The target is a bacterial N-acetyltransferase, an enzyme that moves an acetyl group onto an amine; the chain shown may be one domain of it.
The target sequence is: MPYPIHHQEEDSKGAFYVEKLGQRIAEMTYSRTNASMIIIDHTDVDESLRGEGVGRQLLDALVAWARSSGTKVLPLCPFAKAQFGKDASIRDVLV

The site is a stretch of strand with a loop and a helix beside it. Its middle is greasy, with Met37, Ile39, Leu74 and Leu76. Around that lie polar and charged residues: Lys13, Ser31, Arg32, Thr33, Asp41, His42 and, on the helix, Lys81.

The binder is a nanobody, a single antibody domain that makes contact through three loops (CDR1, CDR2 and CDR3) and some framework residues. Numbering simply counts along each chain, so it won't match standard antibody schemes.
The starting binder sequence is: EVQLVESGGGVVQPGGSLRLSCVASRIIETFYISAWYRQTPGNQRDWLATISGNREQYYADSVKGRFTVSRDNAKNTVYLQMNSLRPEDTALYYCRDVRLNYWGQGTLVTVSS

Here is the predicted structure of the unmutated complex.
Amino acid sequence: MPYPIHHQEEDSKGAFYVEKLGQRIAEMTYSRTNASMIIIDHTDVDESLRGEGVGRQLLDALVAWARSSGTKVLPLCPFAKAQFGKDASIRDVLV
Amino acid sequence: EVQLVESGGGVVQPGGSLRLSCVASRIIETFYISAWYRQTPGNQRDWLATISGNREQYYADSVKGRFTVSRDNAKNTVYLQMNSLRPEDTALYYCRDVRLNYWGQGTLVTVSS
């Protein structure tokens, strides 16, 4: 079941996230290096959501946004790094 | 609360070298992913280099081959070795803890003849 994914960026720090009752229950955070590049620095998915693919859904939203905005991605969080390592189809956004 | 303190800035001639240090004033995971930036007046901070917790290094094209980032985890310190300095490297240099979004106060590097 897909969750609505929100996107926010403020002061060179951003996130893609899912909320429930005003609380972020999953997020993928990034830090902006410049106008065209970000570092994915953290992924956190609430225990209750494990096994539902929410982490990958967050990454897919980030990748789609990176493509449309011309942003390149350096995935340093372990989850994101692993996903790029096993899925060549999303490597077009890599630095 | 954690503070990052940069040091090692100064005045140097073109072609010279400097080594910047960034030390955390208290423990810990402050340096999981660390980065260096610089800023000139009227401009946004420019990213220069990043080092991950497993010491993978990444550089902006403008400094690749001249600057080297490194870390000493026992000292909670990240370094930026700057070689072949040019007048355009004159700037205020900042370190950043990327995950926790902490910034140092900056250290000034002036490159002039």
């Amino acid at each position: 079941m897909p969750y609505p994914i929100h996107h926010q960026e403020e002061d060179s720090k951003g996130a893609f996230y899912v909320e429930k009752l005003g609380q972020r229950i999953a997020e993928m955070t990034y830090s902006r290096t410049n106008a065209s590049m970000i570092i994915i620095d953290h992924t956190d998915v609430d225990e209750s959501l494990r096994g539902e693919g929410v982490g990958r859904q967050l990454l897919d939203a980030l990748v789609a946004w990176a493509r449309s905005s011309g942003t390149k991605v350096l995935p340093l969080c372990p989850f994101a790094k692993a996903q790029f390592g096993k899925d060549a189809s999303i490597r077009d956004v890599l630095v | 609360e954690v503070q990052l303190v940069e040091s090692g800035g100064g005045v140097v001639q073109p072609g010279g070298s400097l080594r910047l240090s960034c030390v955390a004033s208290r423990i810990i995971e402050t340096f999981y992913i660390s980065a260096w930036y610089r800023q000139t007046p009227g401009n946004q901070r420019d990213w220069l280099a990043t080092i991950s917790g497993n010491r993978e290094q990444y550089y902006a094209d403008s400094v690749k081959g001249r600057f080297t980032v490194s870390r000493d985890n026992a000292k909670n310190t990240v370094y930026l070795q700057m070689n072949s300095l040019r007048p355009e490297d004159t700037a205020l240099y900042y370190c950043r803890d990327v995950r926790l979004n902490y910034w140092g106060q900056g250290t000034l590097v002036t490159v002039s003849s």

In the starting model, the binder's Ile33 (CDR1) touches the target's Asp41 and Leu76. From CDR2, Thr50 meets Ile39, Glu56 forms a salt bridge with Lys81, and Tyr58 covers Leu74 and Leu76. From CDR3, Arg96 hydrogen-bonds to Ser12, Val98 lies against Asp41, and Arg99 lies against His42. Framework Trp47 rests on Thr33 and Met37.

Structures and outcomes alike are computed: each effect is a structure prediction model's judgement of the interface, and no experiment has confirmed any of them. Each design is compared with the parent sequence, meaning the best design so far. Try guessing before you read each answer.

Q: I hope you don't mind my asking, but does E56P/R99E reduce how well the binder holds onto the target?

A: Yes, the hold is predicted to drop sharply, and the parent sequence stays as it is. In the parent, Glu56 pairs with Lys81 and Arg99 lies against His42. Proline has no charge to offer Lys81, and glutamate reverses the charge at 99. The model finds no placement it trusts, so new contacts can't be read, and the two substitutions can't be told apart here.

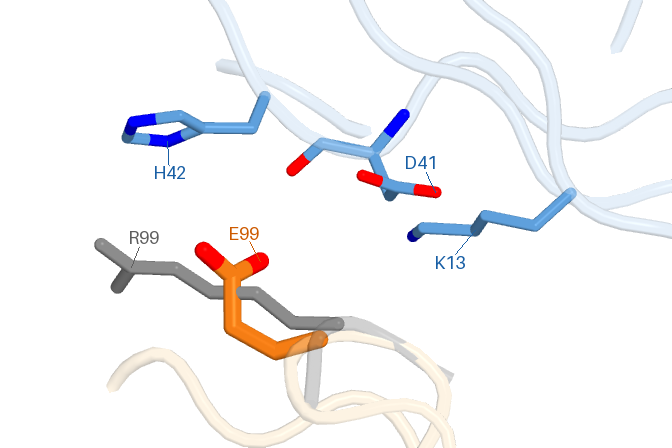
R99E on the binder, old side chain gray and new one orange, laid onto the earlier design's pose beside the target's Lys13, Asp41 and His42 in blue. Dashes in these pictures mark polar contacts in a single prediction; the text follows the consensus of the predictions, so the two can differ.

Q: Say what R99L, on its own, does to the interaction with the target.

A: It is predicted to loosen the interaction greatly, so the parent sequence is kept. Arg99 sits in CDR3, with its side chain against His42 and its backbone hydrogen-bonded to Lys13. Leucine is greasy and uncharged. Losing arginine's positive charge and hydrogen-bonding ability probably hurts at this polar edge, which would fit R99E as well. Again the model offers no dependable placement.

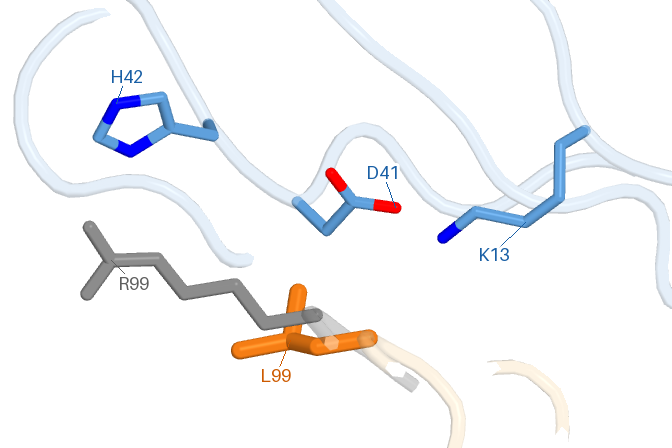
R99L on the binder, near the target's Lys13, Asp41 and His42.

Q: Rate T50I/R96Y as a modification to the binder's binding.

A: Beneficial, most likely, by a clear margin in the prediction; this design becomes the parent sequence. Thr50, in CDR2, already touches Ile39, and isoleucine keeps that contact with a greasier side chain, a likely help against a greasy partner. In CDR3, Arg96 gives up its hydrogen bonds to Ser12, and Tyr96 only grazes Lys13 and Ser31. Val98 moves its contact from Asp41 to Ile39. The pair arrives together, so neither substitution earns the credit yet.

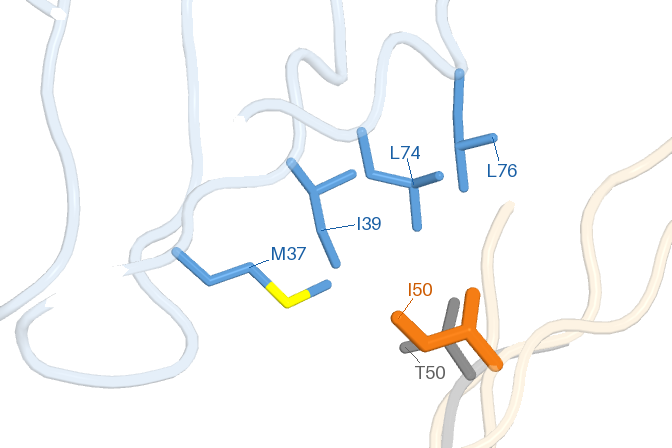
T50I on the binder, facing the target's Met37, Ile39, Leu74 and Leu76.

Q: May I ask whether E56R/R99L reduces how well the binder holds onto the target?

A: Yes, a severe loss of hold is predicted, and the parent sequence stays. Arg56 would put a positive charge where Glu56 met the positive Lys81, and like charges repel. Leu99 again replaces the arginine beside His42. Since R99L alone was already heavily marked down, this design doesn't show how much E56R adds. The model can't place the complex reliably.

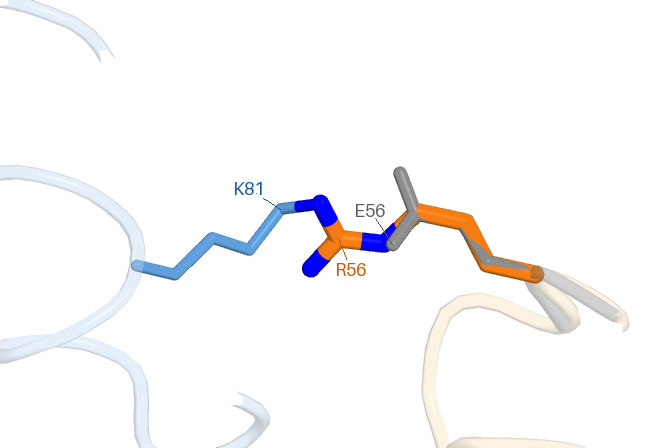
E56R on the binder, laid onto the earlier design's pose beside the target's Lys81.

Q: Say what I50Y/N54T does to the interaction with the target.

A: The prediction is that it loosens the interaction badly, and the parent sequence is retained. Both positions are in CDR2. Ile50 rests on Ile39, while Asn54 makes only slight contact with Lys81. Tyrosine is much bulkier than isoleucine and may not fit, but with two substitutions and no reliable model, the blame can't be assigned from this design alone.

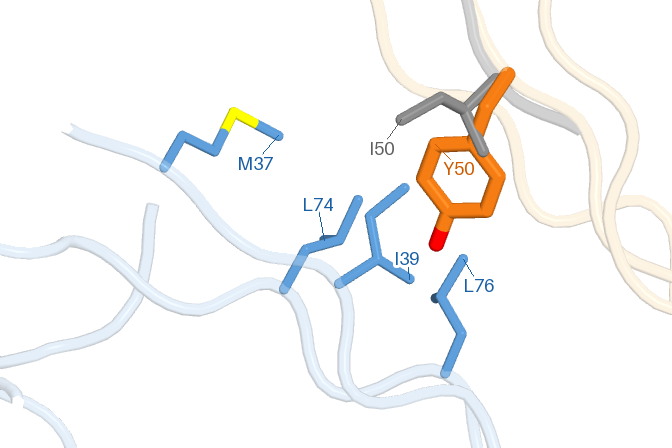
I50Y on the binder, laid onto the earlier design's pose with the target's Met37, Ile39, Leu74 and Leu76.

Q: How would you rate Y58N/Y96T as a modification to the binder's binding?

A: Harmful, most likely, and heavily so; the parent sequence is unchanged. Tyr58, in CDR2, covers Leu74 and Leu76, whereas Tyr96, in CDR3, has only light contact with Lys13 and Ser31. Both substitutions swap an aromatic ring for a small polar side chain. Losing the ring over the two leucines is a plausible cause, but the design doesn't separate the two positions, and its placement is uncertain.

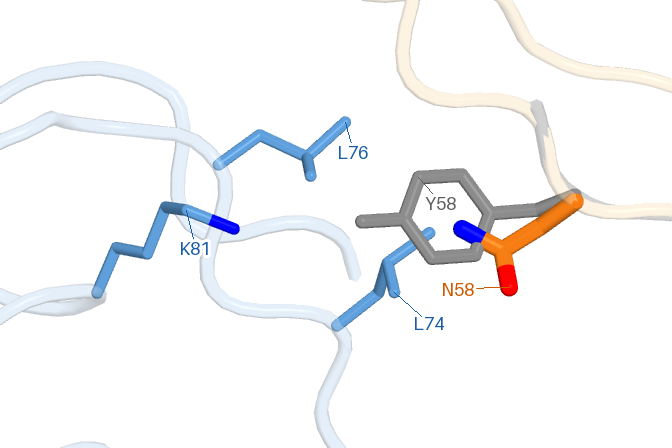
Y58N on the binder, laid onto the earlier design's pose near the target's Leu74, Leu76 and Lys81.

Q: Does I33L, if you'll forgive the question, reduce how well the binder holds onto the target?

A: Yes, the hold is predicted to fall steeply, so the parent sequence remains. Ile33, in CDR1, touches Asp41 and Leu76. Leucine has the same number of carbons and is just as greasy; only the branching differs. The shape of the side chain may therefore matter here, but the model gives no trustworthy placement to show how.

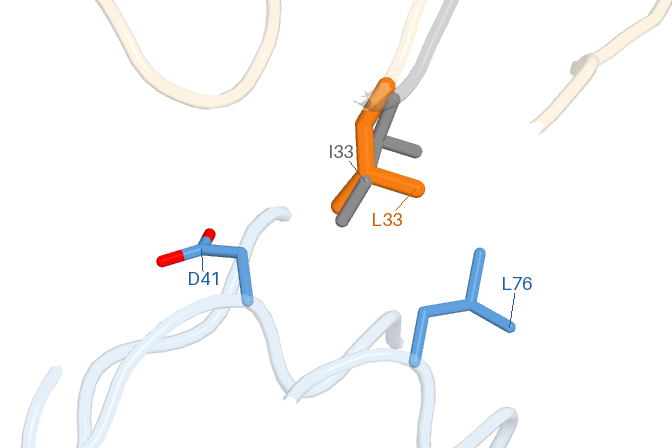
I33L on the binder, near the target's Asp41 and Leu76.

Q: Say what I33H does to the interaction with the target.

A: It loosens the interaction a great deal, according to the prediction, and is not carried forward. His33 still touches Asp41 and Leu76, so the change shows up elsewhere. Val98 loses its backbone hydrogen bond to Lys13 and shifts from Ile39 to Asp41, and Asn101 leaves Lys13. Tyr96 gains a hydrogen bond to Lys13, and Ile50 reaches Leu76. Histidine is more polar than isoleucine, which may suit Leu76 less well, though the contacts alone don't account for so large a drop.

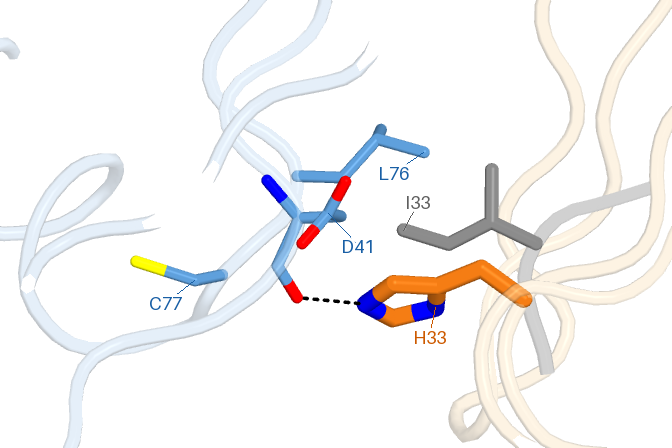
I33H on the binder, near the target's Asp41, Leu76 and Cys77.

Q: Rate I50T, which restores the starting residue at 50 while keeping Tyr96, as a modification to the binder's binding.

A: Harmful, most likely, to a plain but not extreme degree; the parent sequence stays. The binder settles differently on the target, and Thr50 only brushes Ile39 and Leu76. Trp47 now reaches Ile39, and Tyr96 hydrogen-bonds to Lys13, but Val98 and Asn101 lose their contacts with Lys13. Threonine's polar group probably suits this greasy patch less well. With Tyr96 in place, then, isoleucine is predicted to be better than threonine at 50.

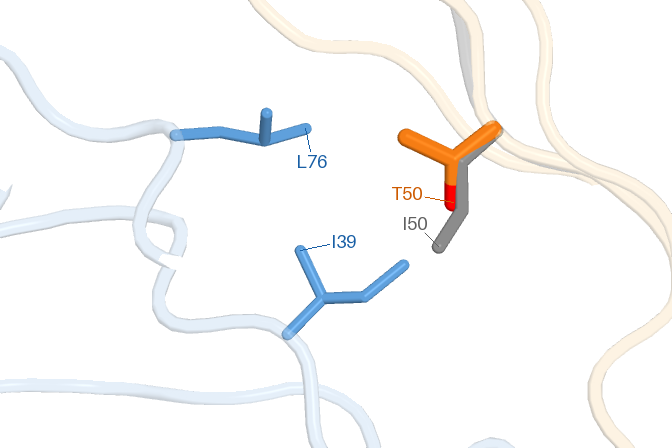
I50T on the binder, with the old binder laid onto the new pose, near the target's Ile39 and Leu76.

Q: I wonder, does R99L/N101D reduce how well the binder holds onto the target?

A: Yes, a large reduction is predicted, and the parent sequence is kept. Both residues are in CDR3: Arg99 lies on His42 and Asn101 on Lys13. Aspartate could in principle attract the positive Lys13, but any such gain doesn't rescue the design. R99L is damaging by itself in the predictions, so the effect of N101D stays hidden, and the model has no firm placement to examine.

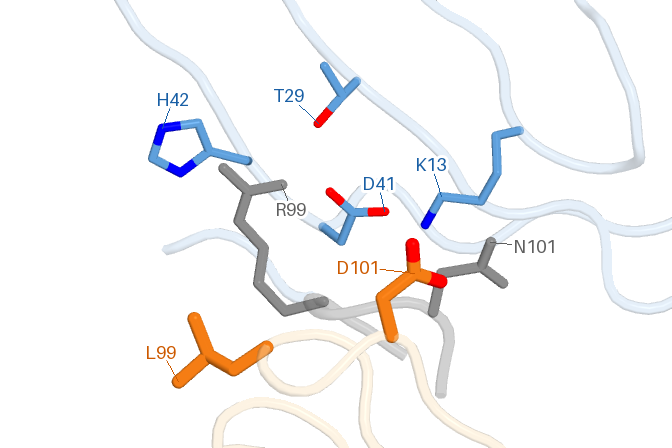
R99L/N101D on the binder, laid onto the earlier design's pose near the target's Lys13, Thr29, Asp41 and His42.

Q: Say what Y58W does to the interaction with the target.

A: It is expected to loosen the interaction, plainly though not drastically, so the parent sequence holds its place. Trp58 still covers Leu74 and Leu76, and Val98 even gains contact with Asp41. The listed contacts don't explain the loss. Tryptophan is larger than tyrosine, and the extra bulk may be less welcome here.

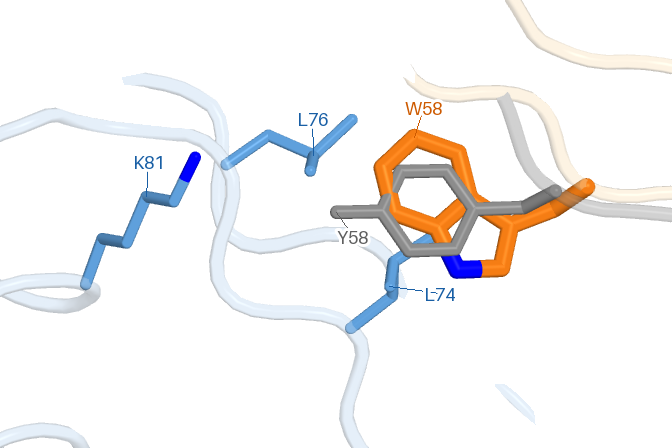
Y58W on the binder, near the target's Leu74, Leu76 and Lys81.

Q: What rating does I50F deserve as a modification to the binder's binding?

A: Harmful, most likely, and strongly so; the parent sequence is unchanged. Ile50 lies against Ile39. Phenylalanine is greasy too, so greasiness alone is evidently not enough for the model. Its ring is bulkier than isoleucine's side chain, and size is the likelier problem, although no dependable placement is available to confirm it.

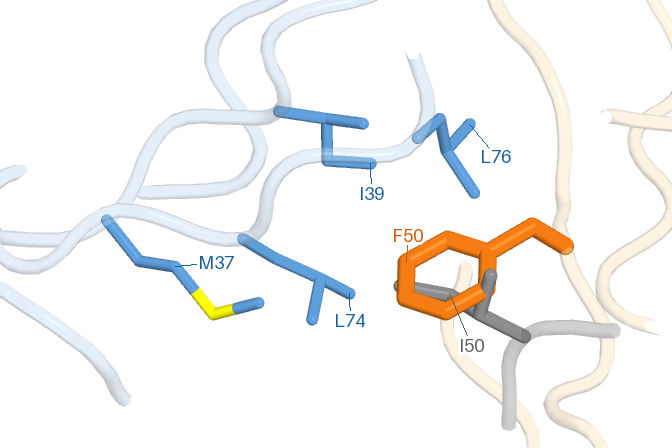
I50F on the binder, facing the target's Met37, Ile39, Leu74 and Leu76.

Q: Would S52R/Y58G, may I ask, reduce how well the binder holds onto the target?

A: Yes, the hold is predicted to be greatly reduced, and the design is dropped. In CDR2, Ser52 has a slight contact with Leu76, and Tyr58 covers Leu74 and Leu76. Arginine brings bulk and charge toward a greasy residue, while glycine removes the tyrosine side chain altogether. Either could do harm; the pair leaves that open, and the model can't settle the complex.

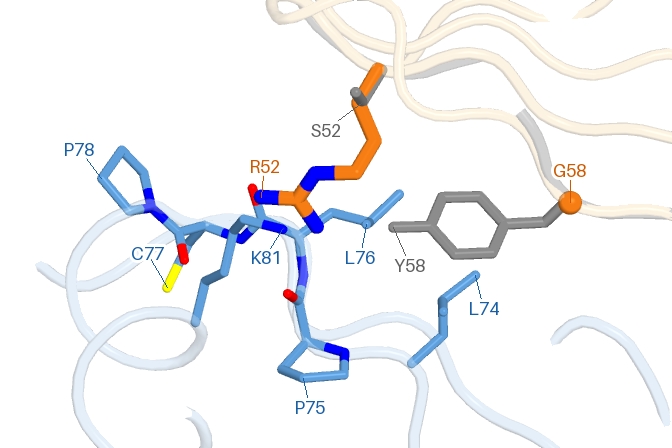
S52R/Y58G on the binder, laid onto the earlier design's pose near the target's Leu74, Pro75, Leu76, Cys77, Pro78 and Lys81.

Q: Say what Y58H does to the interaction with the target.

A: A looser interaction is predicted, by a clear but moderate step, and the parent sequence stays. His58 keeps Leu74 but loses Leu76. Ile50 picks up Leu76 instead, while Val98 lets go of Ile39. Histidine has a smaller, more polar ring than tyrosine, which probably covers the two leucines less well.

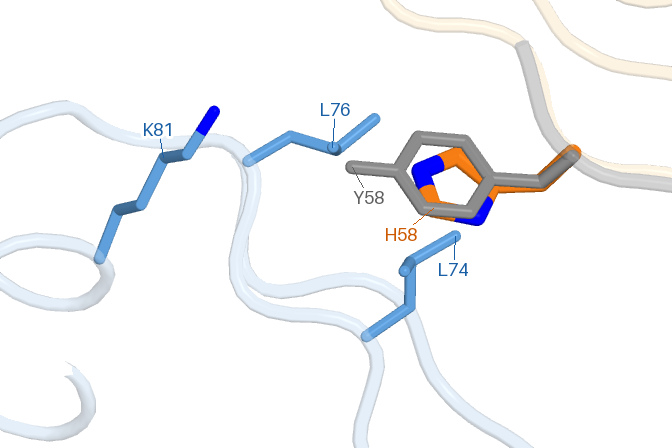
Y58H on the binder, near the target's Leu74, Leu76 and Lys81.

Q: Rate I50Y, this time without a partner, as a modification to the binder's binding.

A: Harmful, most likely, and severely; the parent sequence is kept. This isolates one half of I50Y/N54T and shows that Tyr50 is enough to spoil the prediction without any change at 54. As with phenylalanine, a large ring replaces a compact side chain against Ile39, so bulk is the probable fault. The model again lacks a placement it can stand behind.

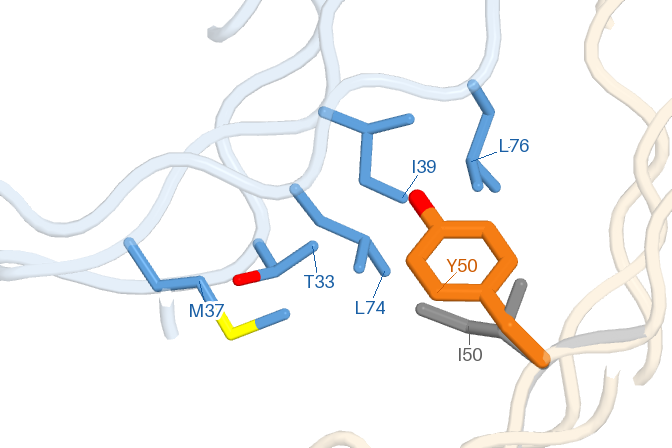
I50Y on the binder, laid onto the earlier design's pose near the target's Thr33, Met37, Ile39, Leu74 and Leu76.

Q: I hope this isn't one question too many about position 50, but does I50V reduce how well the binder holds onto the target?

A: No, the hold is predicted to become clearly firmer, and this design becomes the parent sequence. Val50 stays on Ile39 and also touches Leu76, while Val98 shifts from Ile39 to Asp41. Valine is greasy like isoleucine but one carbon smaller, which may suit the limited room here.

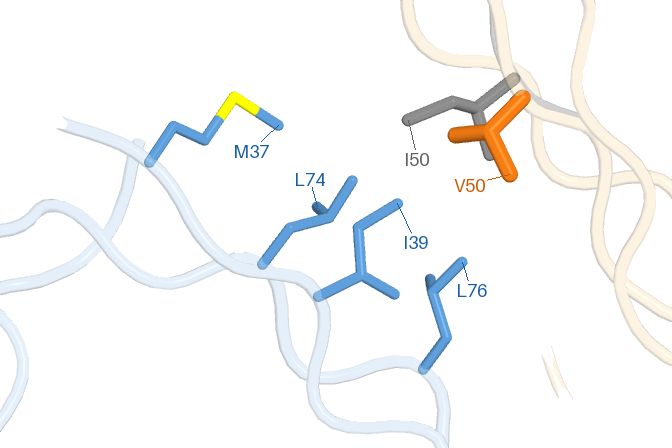
I50V on the binder, facing the target's Met37, Ile39, Leu74 and Leu76.

Q: Say what Y96P does to the interaction with the target.

A: It loosens the interaction severely, by prediction, so the parent sequence stands. Tyr96 touched Lys13 and Ser31 only lightly, and Pro96 has no lasting contact. Nearby, Val98 gains a backbone hydrogen bond to Ser31 but loses Asp41, which Arg99 now touches. Proline has no aromatic ring and stiffens the backbone, which may disturb CDR3; the contacts alone don't explain so large a fall.

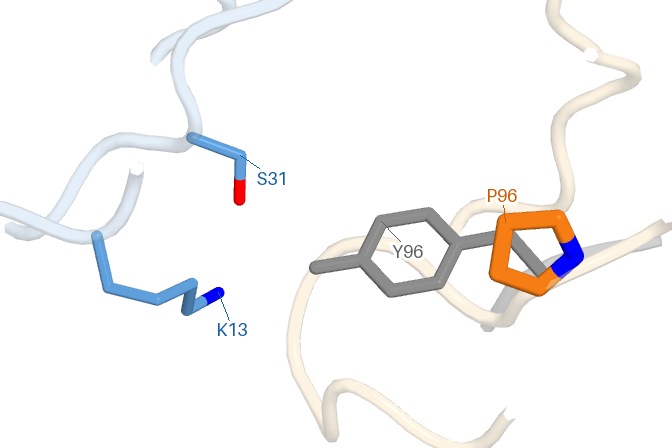
Y96P on the binder, near the target's Lys13 and Ser31.

The best design overall by prediction is therefore the starting binder with T50V/R96Y. It is rated far above the start, and the model has moderate confidence in its interface.
The final binder sequence is: EVQLVESGGGVVQPGGSLRLSCVASRIIETFYISAWYRQTPGNQRDWLAVISGNREQYYADSVKGRFTVSRDNAKNTVYLQMNSLRPEDTALYYCYDVRLNYWGQGTLVTVSS

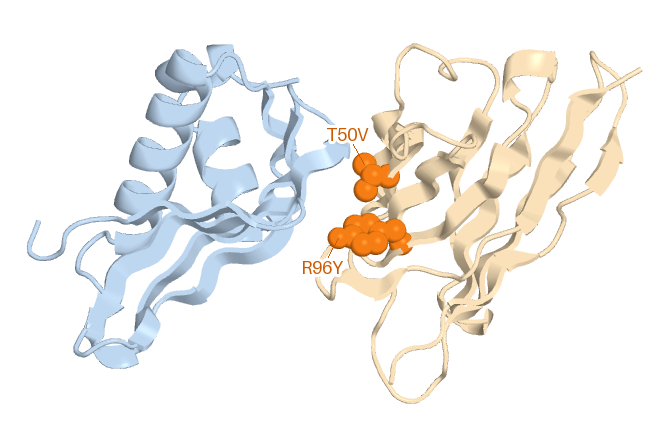
The whole final complex, target pale blue and binder pale orange, with the side chains that differ from the start shown as orange spheres.

Q: What does this target want from a binder?

A: The predictions favor a compact, greasy side chain at 50, against Ile39 and Leu76: valine first, then isoleucine. Threonine is weaker, and the large rings of phenylalanine and tyrosine are best avoided. At 58, keep tyrosine over Leu74 and Leu76; tryptophan and histidine both lose ground, while asparagine and glycine fared badly only in paired designs. At 33, keep isoleucine, since even leucine is heavily marked down. At 99, keep arginine beside His42; leucine fails alone, and glutamate failed alongside another change. Glu56 makes a sensible charge pair with Lys81, but its replacements were never tried alone. At 96, tyrosine belongs to the best design, though its own share of the gain is unproven; proline is to be avoided.